# Substitutions in a nanobody against an Endozoicomonas NlpC/P60 protein

How can a binder cover a surface where oily side chains sit among charged ones? Burying the first kind is generally favorable, while burying the second carries a cost unless polar partners replace the displaced water. That is the problem at this site on an NlpC/P60 domain-containing protein from an unclassified Endozoicomonas.

Target sequence: MNIIPYLDRYWKKGEYDCWSLVREVYRQEAGIDLPVIVVDVDNLRDVLRAFTDEHNLSCWHPVPEPEHLCLAFFSPGRHHTTHCGIWLDIADGRFLHLPRNSFTVCEDRQGLERGGWVNPSFYRYSASSGVS

Starting nanobody: QVQLAESGGGLVQAGGSLRLSCAASGRTSELHNLGWFRQAPGKERDFVAGITVKTDTIYYADSVKGRFTITRDNYKNTLYLQMDSLKPEDTAVYYCKGIVLREDGIWSDNVWGQGTLVTVSS

Structure prediction before any mutation:
Amino acid sequence: MNIIPYLDRYWKKGEYDCWSLVREVYRQEAGIDLPVIVVDVDNLRDVLRAFTDEHNLSCWHPVPEPEHLCLAFFSPGRHHTTHCGIWLDIADGRFLHLPRNSFTVCEDRQGLERGGWVNPSFYRYSASSGVS
Amino acid sequence: QVQLAESGGGLVQAGGSLRLSCAASGRTSELHNLGWFRQAPGKERDFVAGITVKTDTIYYADSVKGRFTITRDNYKNTLYLQMDSLKPEDTAVYYCKGIVLREDGIWSDNVWGQGTLVTVSS
Repeated sequence: MNIIPYLDRYWKKGEYDCWSLVREVYRQEAGIDLPVIVVDVDNLRDVLRAFTDEHNLSCWHPVPEPEHLCLAFFSPGRHHTTHCGIWLDIADGRFLHLPRNSFTVCEDRQGLERGGWVNPSFYRYSASSGVS
Repeated sequence: QVQLAESGGGLVQAGGSLRLSCAASGRTSELHNLGWFRQAPGKERDFVAGITVKTDTIYYADSVKGRFTITRDNYKNTLYLQMDSLKPEDTAVYYCKGIVLREDGIWSDNVWGQGTLVTVSS
């Protein structure tokens, strides 16, 4: 996977946020069109809950260990908001994510912690009744 | 290896100006995006301004827009931050950051300078 195309993405309120980056990567690397979510990062947890809950219609499945291209969802450490990114099976694991007021960053767990992002949880995307 | 070295910090009164420099040395062809960050005591390191190396696109944090100007000198491999109309809340250690491409752009790392202190007195 080539990350260079994503490194020039810059956070823009209401236009391009951490979820926008996730959507772009899934479309480009997996051919999957994820829904547009134009909401504050605090609302991202509620959207993920709607996608993962009830009636087995969820496309997102929690996994105990990260897998290539899985969604990473971060608890607020020093930040007051939630955040998301993508885990990549490169260089013993890297997180590709777009913090507020920043370019896209590709960094390891220690880099995330220095930026105040902690306790990642991981989710695998899968179609509800079959792969398509 | 790429090294970044900041200079130009100091003590200035509110309303004053300072210019920071970040000199890049070593394998500077591996740099992708450059930026300025700052860290006030007891706070996280926050974005200030950045520039893409590929397209020279410039971004500013809302708190500094209109007061700070980022520029880059490609021949000197130096990033500048002109800081005008300084406020006490701009007091912080200012860091230069670069994205360094690894394995021909398969992945990247961050490189940081050691920081330069800016103190704005009221």

Nothing here is measured, and all structures and effects on binding are a model's predictions. Numbering runs sequentially along each chain, not by an antibody scheme. Each design is compared with the parent, the best design so far. The first parent is the starting nanobody, which the model cannot place reliably on the target.

## Design 1: T52A+K54R

T52A+K54R, in the binder's CDR2 loop, is predicted to be advantageous. A defined complex appears, with A52 against target F103 and R54 resting on target D8 in a salt bridge. Arginine's broad charged group suits a carboxylate, and alanine may allow a closer approach, but their contributions cannot be separated. This design becomes the parent.

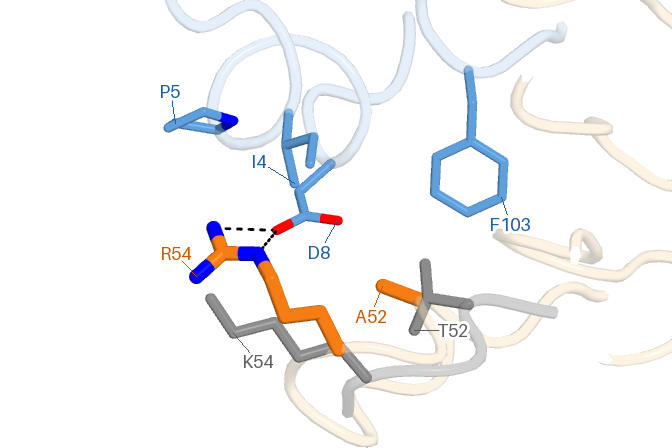
T52A+K54R near target I4, P5, D8 and F103, with old side chains gray, new ones orange and target residues blue. The close-ups each come from a single predicted structure, whose polar contacts are dashed; a bond that most other predictions lack is treated as absent in the text.

## Design 2: L101M+E103H

In CDR3, L101M+E103H is predicted to be severely damaging. In the parent, L101 only grazes target L7 and E103 has no lasting partner, yet the variant has no reliable placement. Such sparse contacts do not explain the loss. The parent stays.

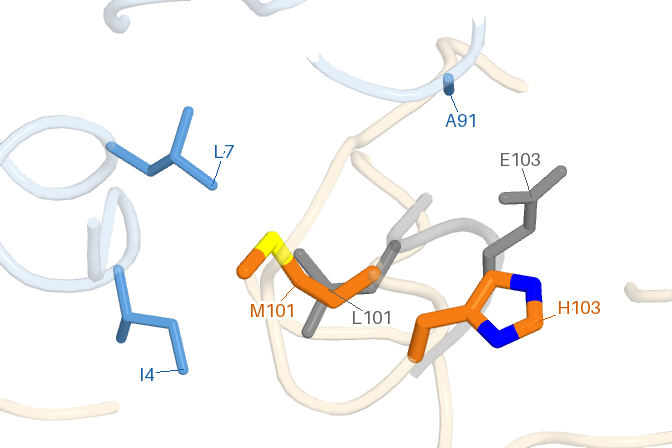
L101M+E103H with target I4, L7 and A91.

## Design 3: H32I

The prediction for H32I, in CDR1, is damaging. The parent's histidine lies against target L7 and hydrogen-bonds to target D8. Isoleucine's side chain cannot make that bond and has a different shape, either of which may explain why the complex becomes uncertain. H32 is kept.

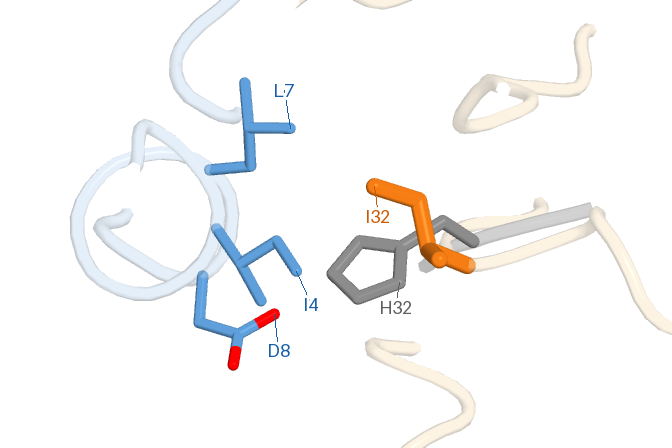
H32I beside target I4, L7 and D8.

## Design 4: G105A+N110M

The CDR3 pair G105A+N110M is predicted to be damaging and is dropped. Binder G105 brushes target I3 and I4, and binder N110 brushes target V105. After the substitutions, the model finds no dependable arrangement. These light contacts do not reveal which change is responsible.

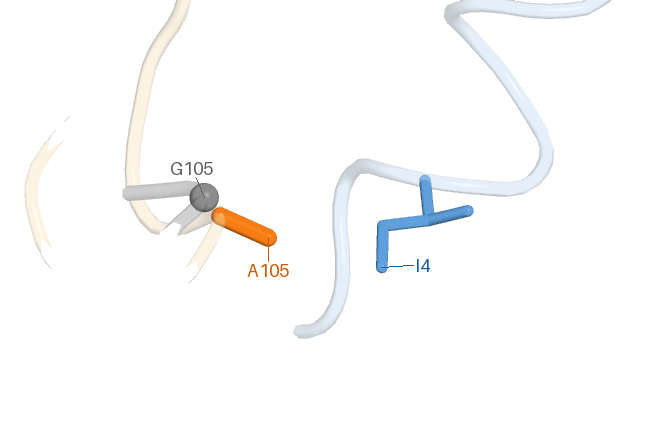
G105A beside target I4.

## Design 5: T55S+E103T

Combining T55S in CDR2 with E103T in CDR3 is predicted to be damaging. The parent's T55 just reaches target D8, E103 makes no consistent contact, and the variant cannot be placed with confidence. Both designs that replace E103 fare poorly, which could reflect a role for its charge, but neither isolates it. The parent is unchanged.

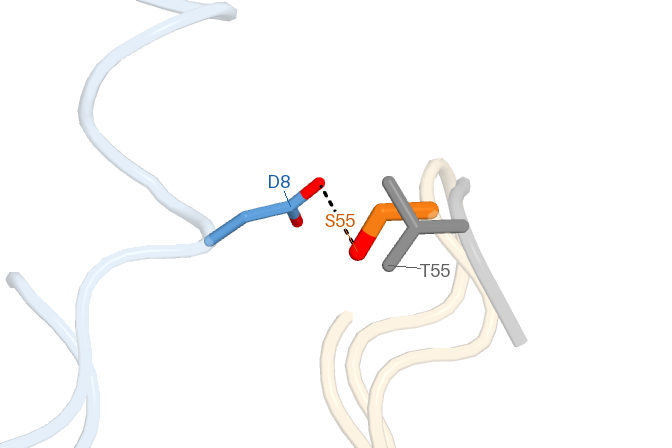
T55S beside target D8.

## Design 6: I99W+G105T

I99W+G105T, in CDR3, is predicted to be strongly advantageous. Where I99 meets only target F103, W99 spreads across target Y10, S102 and F103 and hydrogen-bonds to S102. A broad ring bearing a hydrogen-bond donor seems well suited to this aromatic, partly polar patch. Binder position 105 trades faint contact with target I3 and I4 for a backbone hydrogen bond to target R94.

The surroundings adjust too. Binder A52 moves from target F103 to D8, and binder Y59 gains contact with target R9 and a hydrogen bond to the D8 backbone. Binder F47 leaves target N101, and R54 loses its packing against target D8. The gain belongs to the pair, and both substitutions enter the parent.

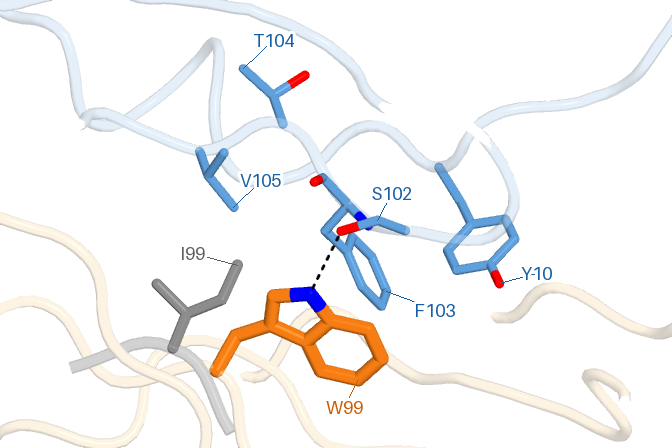
I99W among target Y10, S102, F103, T104 and V105.

## Design 7: W107L

The single CDR3 substitution W107L is predicted to be advantageous. Tryptophan contacts target E107, D108 and R114, with a hydrogen bond to D108. Leucine gives up that bond and R114, keeps both acidic neighbors and reaches target R94. Elsewhere, binder R54 now meets target P5 and binder L101 meets target I3. The smaller side chain may let the whole nanobody seat better, outweighing the lost bond. L107 is carried forward.

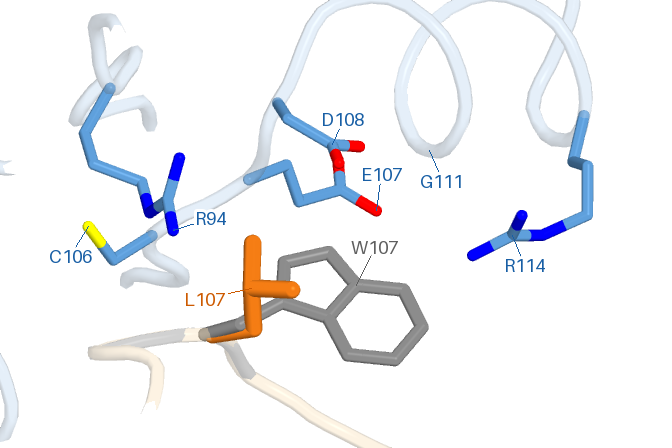
W107L with target R94, E107, D108 and R114.

## Design 8: K97R+S108G

K97R+S108G, in CDR3, is predicted to be highly damaging, and the parent stands. The variant has no well-defined complex. In the parent, K97 merely skims target S102, whereas S108 sits against target V105 and C106 and hydrogen-bonds to the C106 backbone through both main chain and side chain. Glycine removes the hydroxyl and adds flexibility, making it the likelier cause, although K97R may contribute.

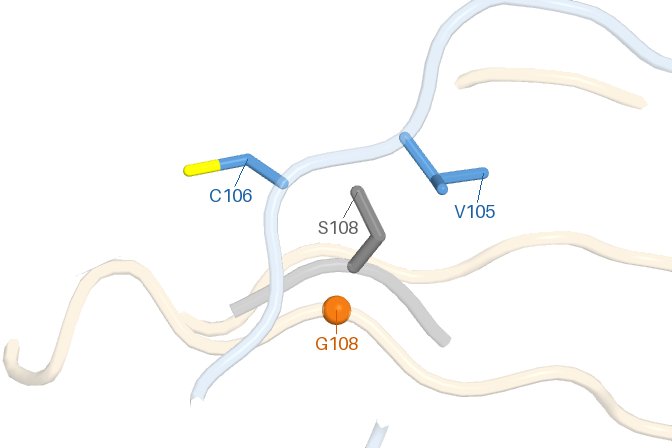
S108G beside target V105 and C106.

## Design 9: T55V

T55V, in CDR2, is predicted to be tolerated, with essentially no change. Exchanging a hydroxyl for a methyl turns a glancing touch on target D8 into fuller contact. A nonpolar group probably gains little beside an acidic residue. The parent keeps T55.

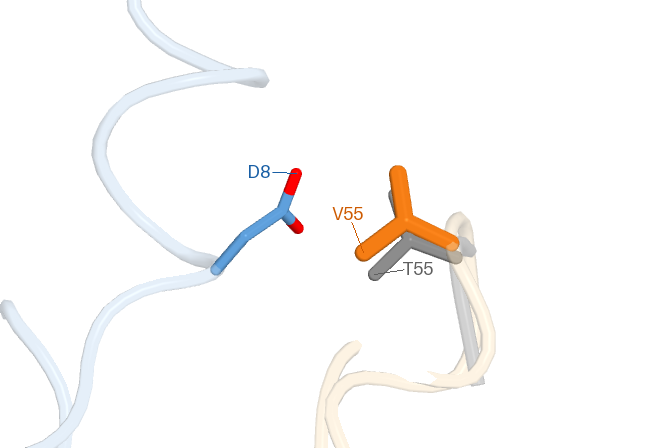
T55V beside target D8.

## Design 10: H32Y+I106L

The model predicts that H32Y+I106L, spanning CDR1 and CDR3, is tolerated. In the current parent, H32 lies against target I4 and L7. Tyrosine keeps L7, loses I4 and hydrogen-bonds to the backbone of target T104. L106 reproduces isoleucine's contact with target I90 and its backbone bond to target R94, while binder L101 loses target L7. Gains and losses may cancel, and neither substitution is adopted.

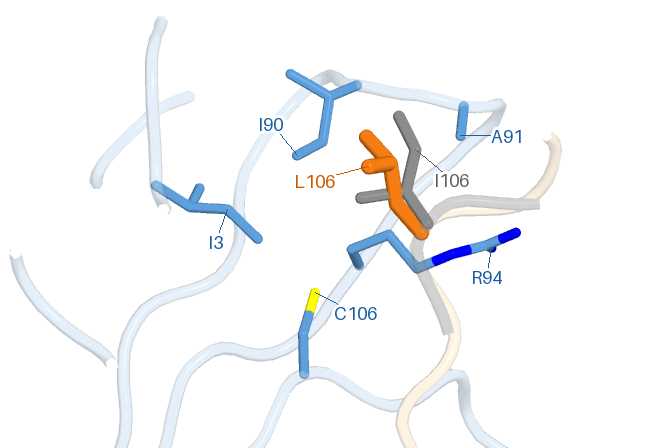
I106L with target I3, I90, A91, R94 and C106.

## Design 11: H32Y+N33A

Within CDR1, H32Y+N33A is predicted to be tolerated. Y32 again touches target L7 and bonds to the target T104 backbone. Alanine retains asparagine's contact with target F103 but not its hydrogen bond to the target L7 backbone. That bond may be dispensable, or tyrosine may compensate. The parent remains.

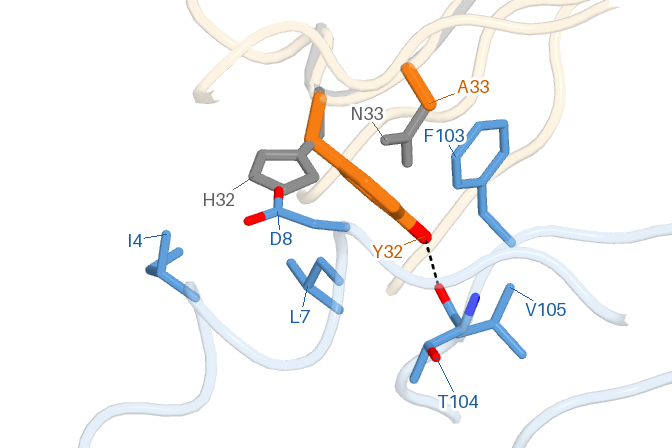
H32Y+N33A near target I4, L7, F103 and T104.

## Design 12: A52L+T105W

A52L+T105W, in CDR2 and CDR3, is predicted to be severely damaging. L52 adds target F103 to alanine's contact with D8, while W105 lies on target I3 and I90 and loses threonine's backbone bond to target R94.

The nanobody shifts. Binder I106 gains packing against target R94, and binder L107 meets target V105 and pairs with the C106 backbone. However, binder N33 and Y59 lose their bonds to the target backbone at L7 and D8, and R54 leaves target P5. The added bulk appears to buy new contacts at the expense of the overall fit. The pair is discarded.

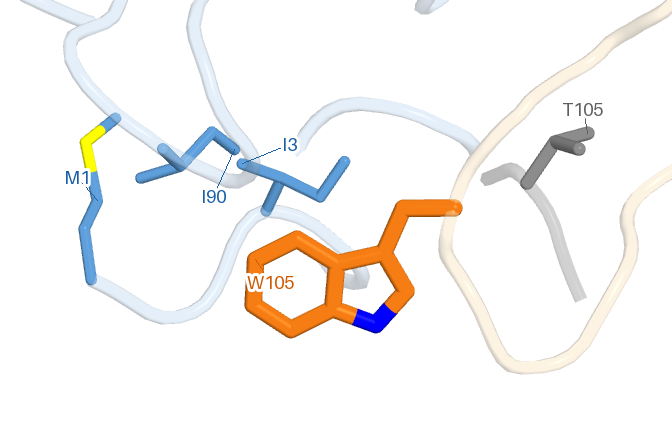
T105W near target M1, I3 and I90, with the old binder superimposed on the new placement.

## Design 13: L107I

L107I, in CDR3, is predicted to be tolerated, leaving the design level with its parent. Isoleucine keeps leucine's contacts with target R94 and D108 but loses target E107, suggesting that either medium-sized aliphatic side chain fits. L107 stays.

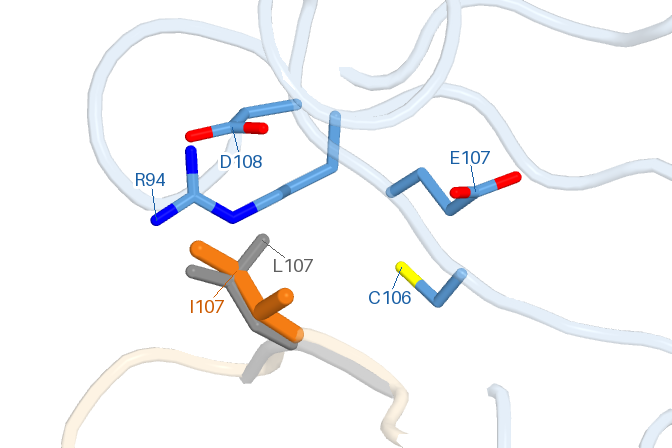
L107I with target R94, C106, E107 and D108.

## Design 14: N33I+S108G

For N33I+S108G, in CDR1 and CDR3, the prediction is strongly damaging. The substitutions remove side chains that bond to the target backbone at L7 and C106, respectively, and no reliable complex remains. Since alanine is tolerated at binder position 33, suspicion again falls on S108G, though branched isoleucine could also crowd target F103. Neither is kept.

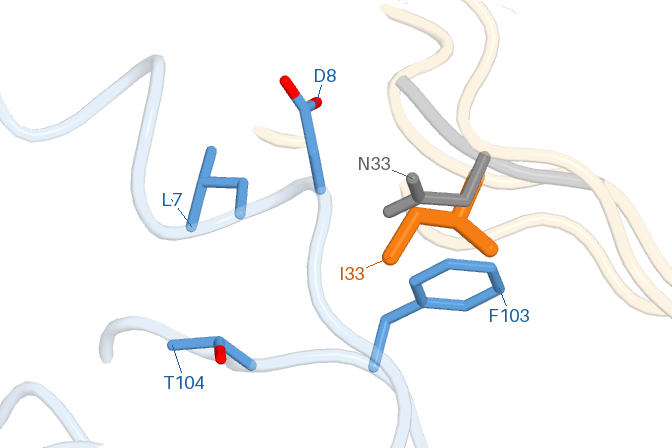
N33I near target L7, D8, F103 and T104, with the variant superimposed on the earlier design's placement.

## Design 15: L34Y+L101M

L34Y+L101M, in CDR1 and CDR3, is predicted to be tolerated. Tyrosine loses L34's marginal touch on target F103, and methionine keeps target L7 while releasing I3. L101M is therefore not always damaging, and its earlier result may reflect E103H or the different parent. The present parent is retained.

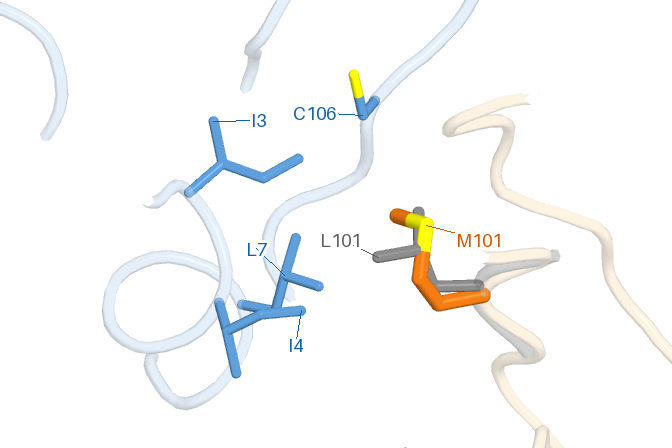
L101M with target I3, I4, L7 and C106.

## Design 16: N33A+A52S

Together, N33A in CDR1 and A52S in CDR2 are predicted to be tolerated. A33 holds target F103 without the bond to the L7 backbone, and S52 adds a hydrogen bond to the existing contact with target D8. Packing is lost between binder R54, Y59 and S108 and target P5, R9 and C106, respectively. The new bond may offset these losses, but the parent is not replaced.

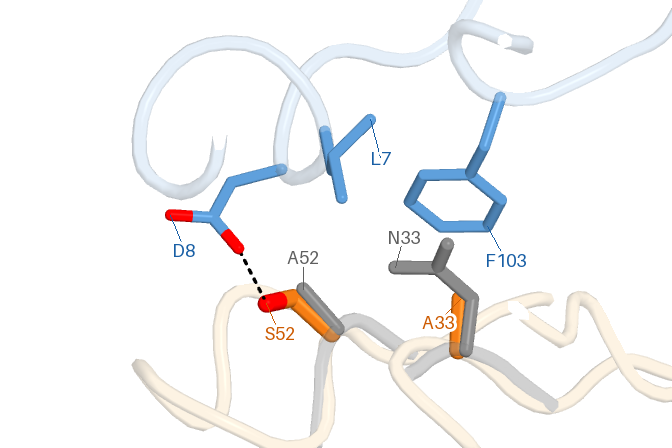
N33A+A52S beside target L7, D8 and F103.

## Design 17: A52L+Y59K

The CDR2 pair A52L+Y59K is predicted to be highly damaging and is set aside. In the parent, A52 touches target D8, and Y59 covers target R9, Y10 and F103 while bonding to the D8 backbone. The variant has no trustworthy placement. Lysine probably cannot replace the ring's broad contact, and leucine may crowd the interface, so either could be responsible.

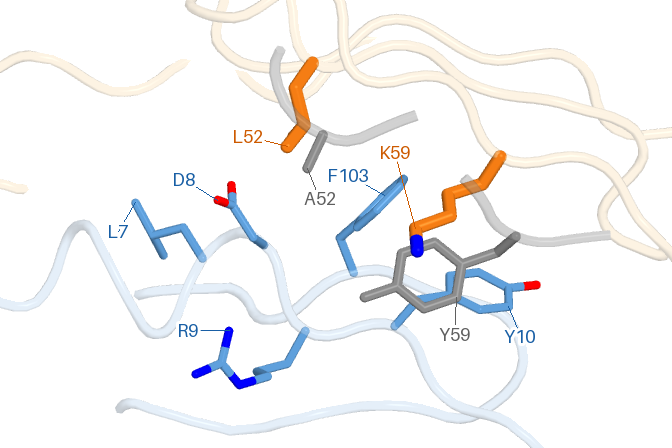
A52L+Y59K with target L7, D8, R9, Y10 and F103.

## The resulting design: T52A+K54R+I99W+G105T+W107L

Design 7 is the best overall. Its substitutions together are predicted to be strongly advantageous relative to the start, and its interface is modelled with confidence.

Final sequence: QVQLAESGGGLVQAGGSLRLSCAASGRTSELHNLGWFRQAPGKERDFVAGIAVRTDTIYYADSVKGRFTITRDNYKNTLYLQMDSLKPEDTAVYYCKGWVLREDTILSDNVWGQGTLVTVSS

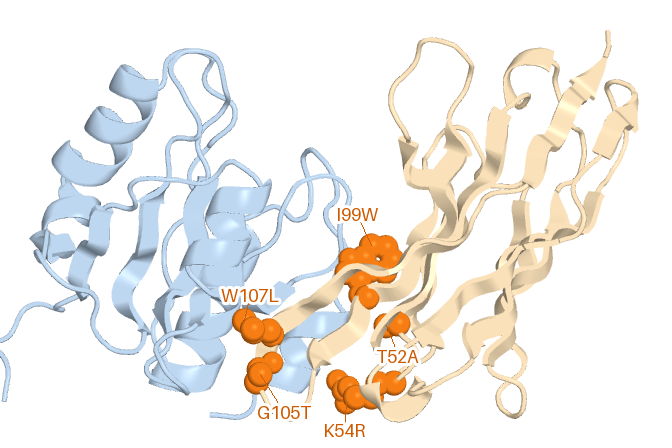
The whole final complex, with the target pale blue, the binder pale orange and side chains that differ from the start as orange spheres.

## What this target wants from a binder

The predictions favor aromatic coverage of target Y10 and F103, supplied by binder W99 and Y59, each combining a ring with a hydrogen bond. Framework F47 adds contact with target Y10, and framework D62 forms a salt bridge with target K12, although binder K65 brings a like charge near that lysine. These framework positions are untested.

Around target D8, the favored combination is a small residue at binder position 52, alanine or serine, with arginine at 54. Beside target L7, binder position 32 accepts the polar rings of histidine and tyrosine, 33 accepts asparagine or alanine, and 101 accepts leucine or, in the final background, methionine.

Along the target's strands, the predictions favor backbone hydrogen bonds from binder T105 and I106 to target R94, and serine at binder position 108 paired with target C106. Leucine or isoleucine suits binder positions 106 and 107.

They disfavor isoleucine at binder position 32 and tryptophan at 107, each compared directly. Evidence from pairs alone also argues against S108G, A52L, T105W, Y59K and replacing E103. Extra contact is not enough in these models, and bulk appears useful only where it leaves the surrounding hydrogen bonds in place.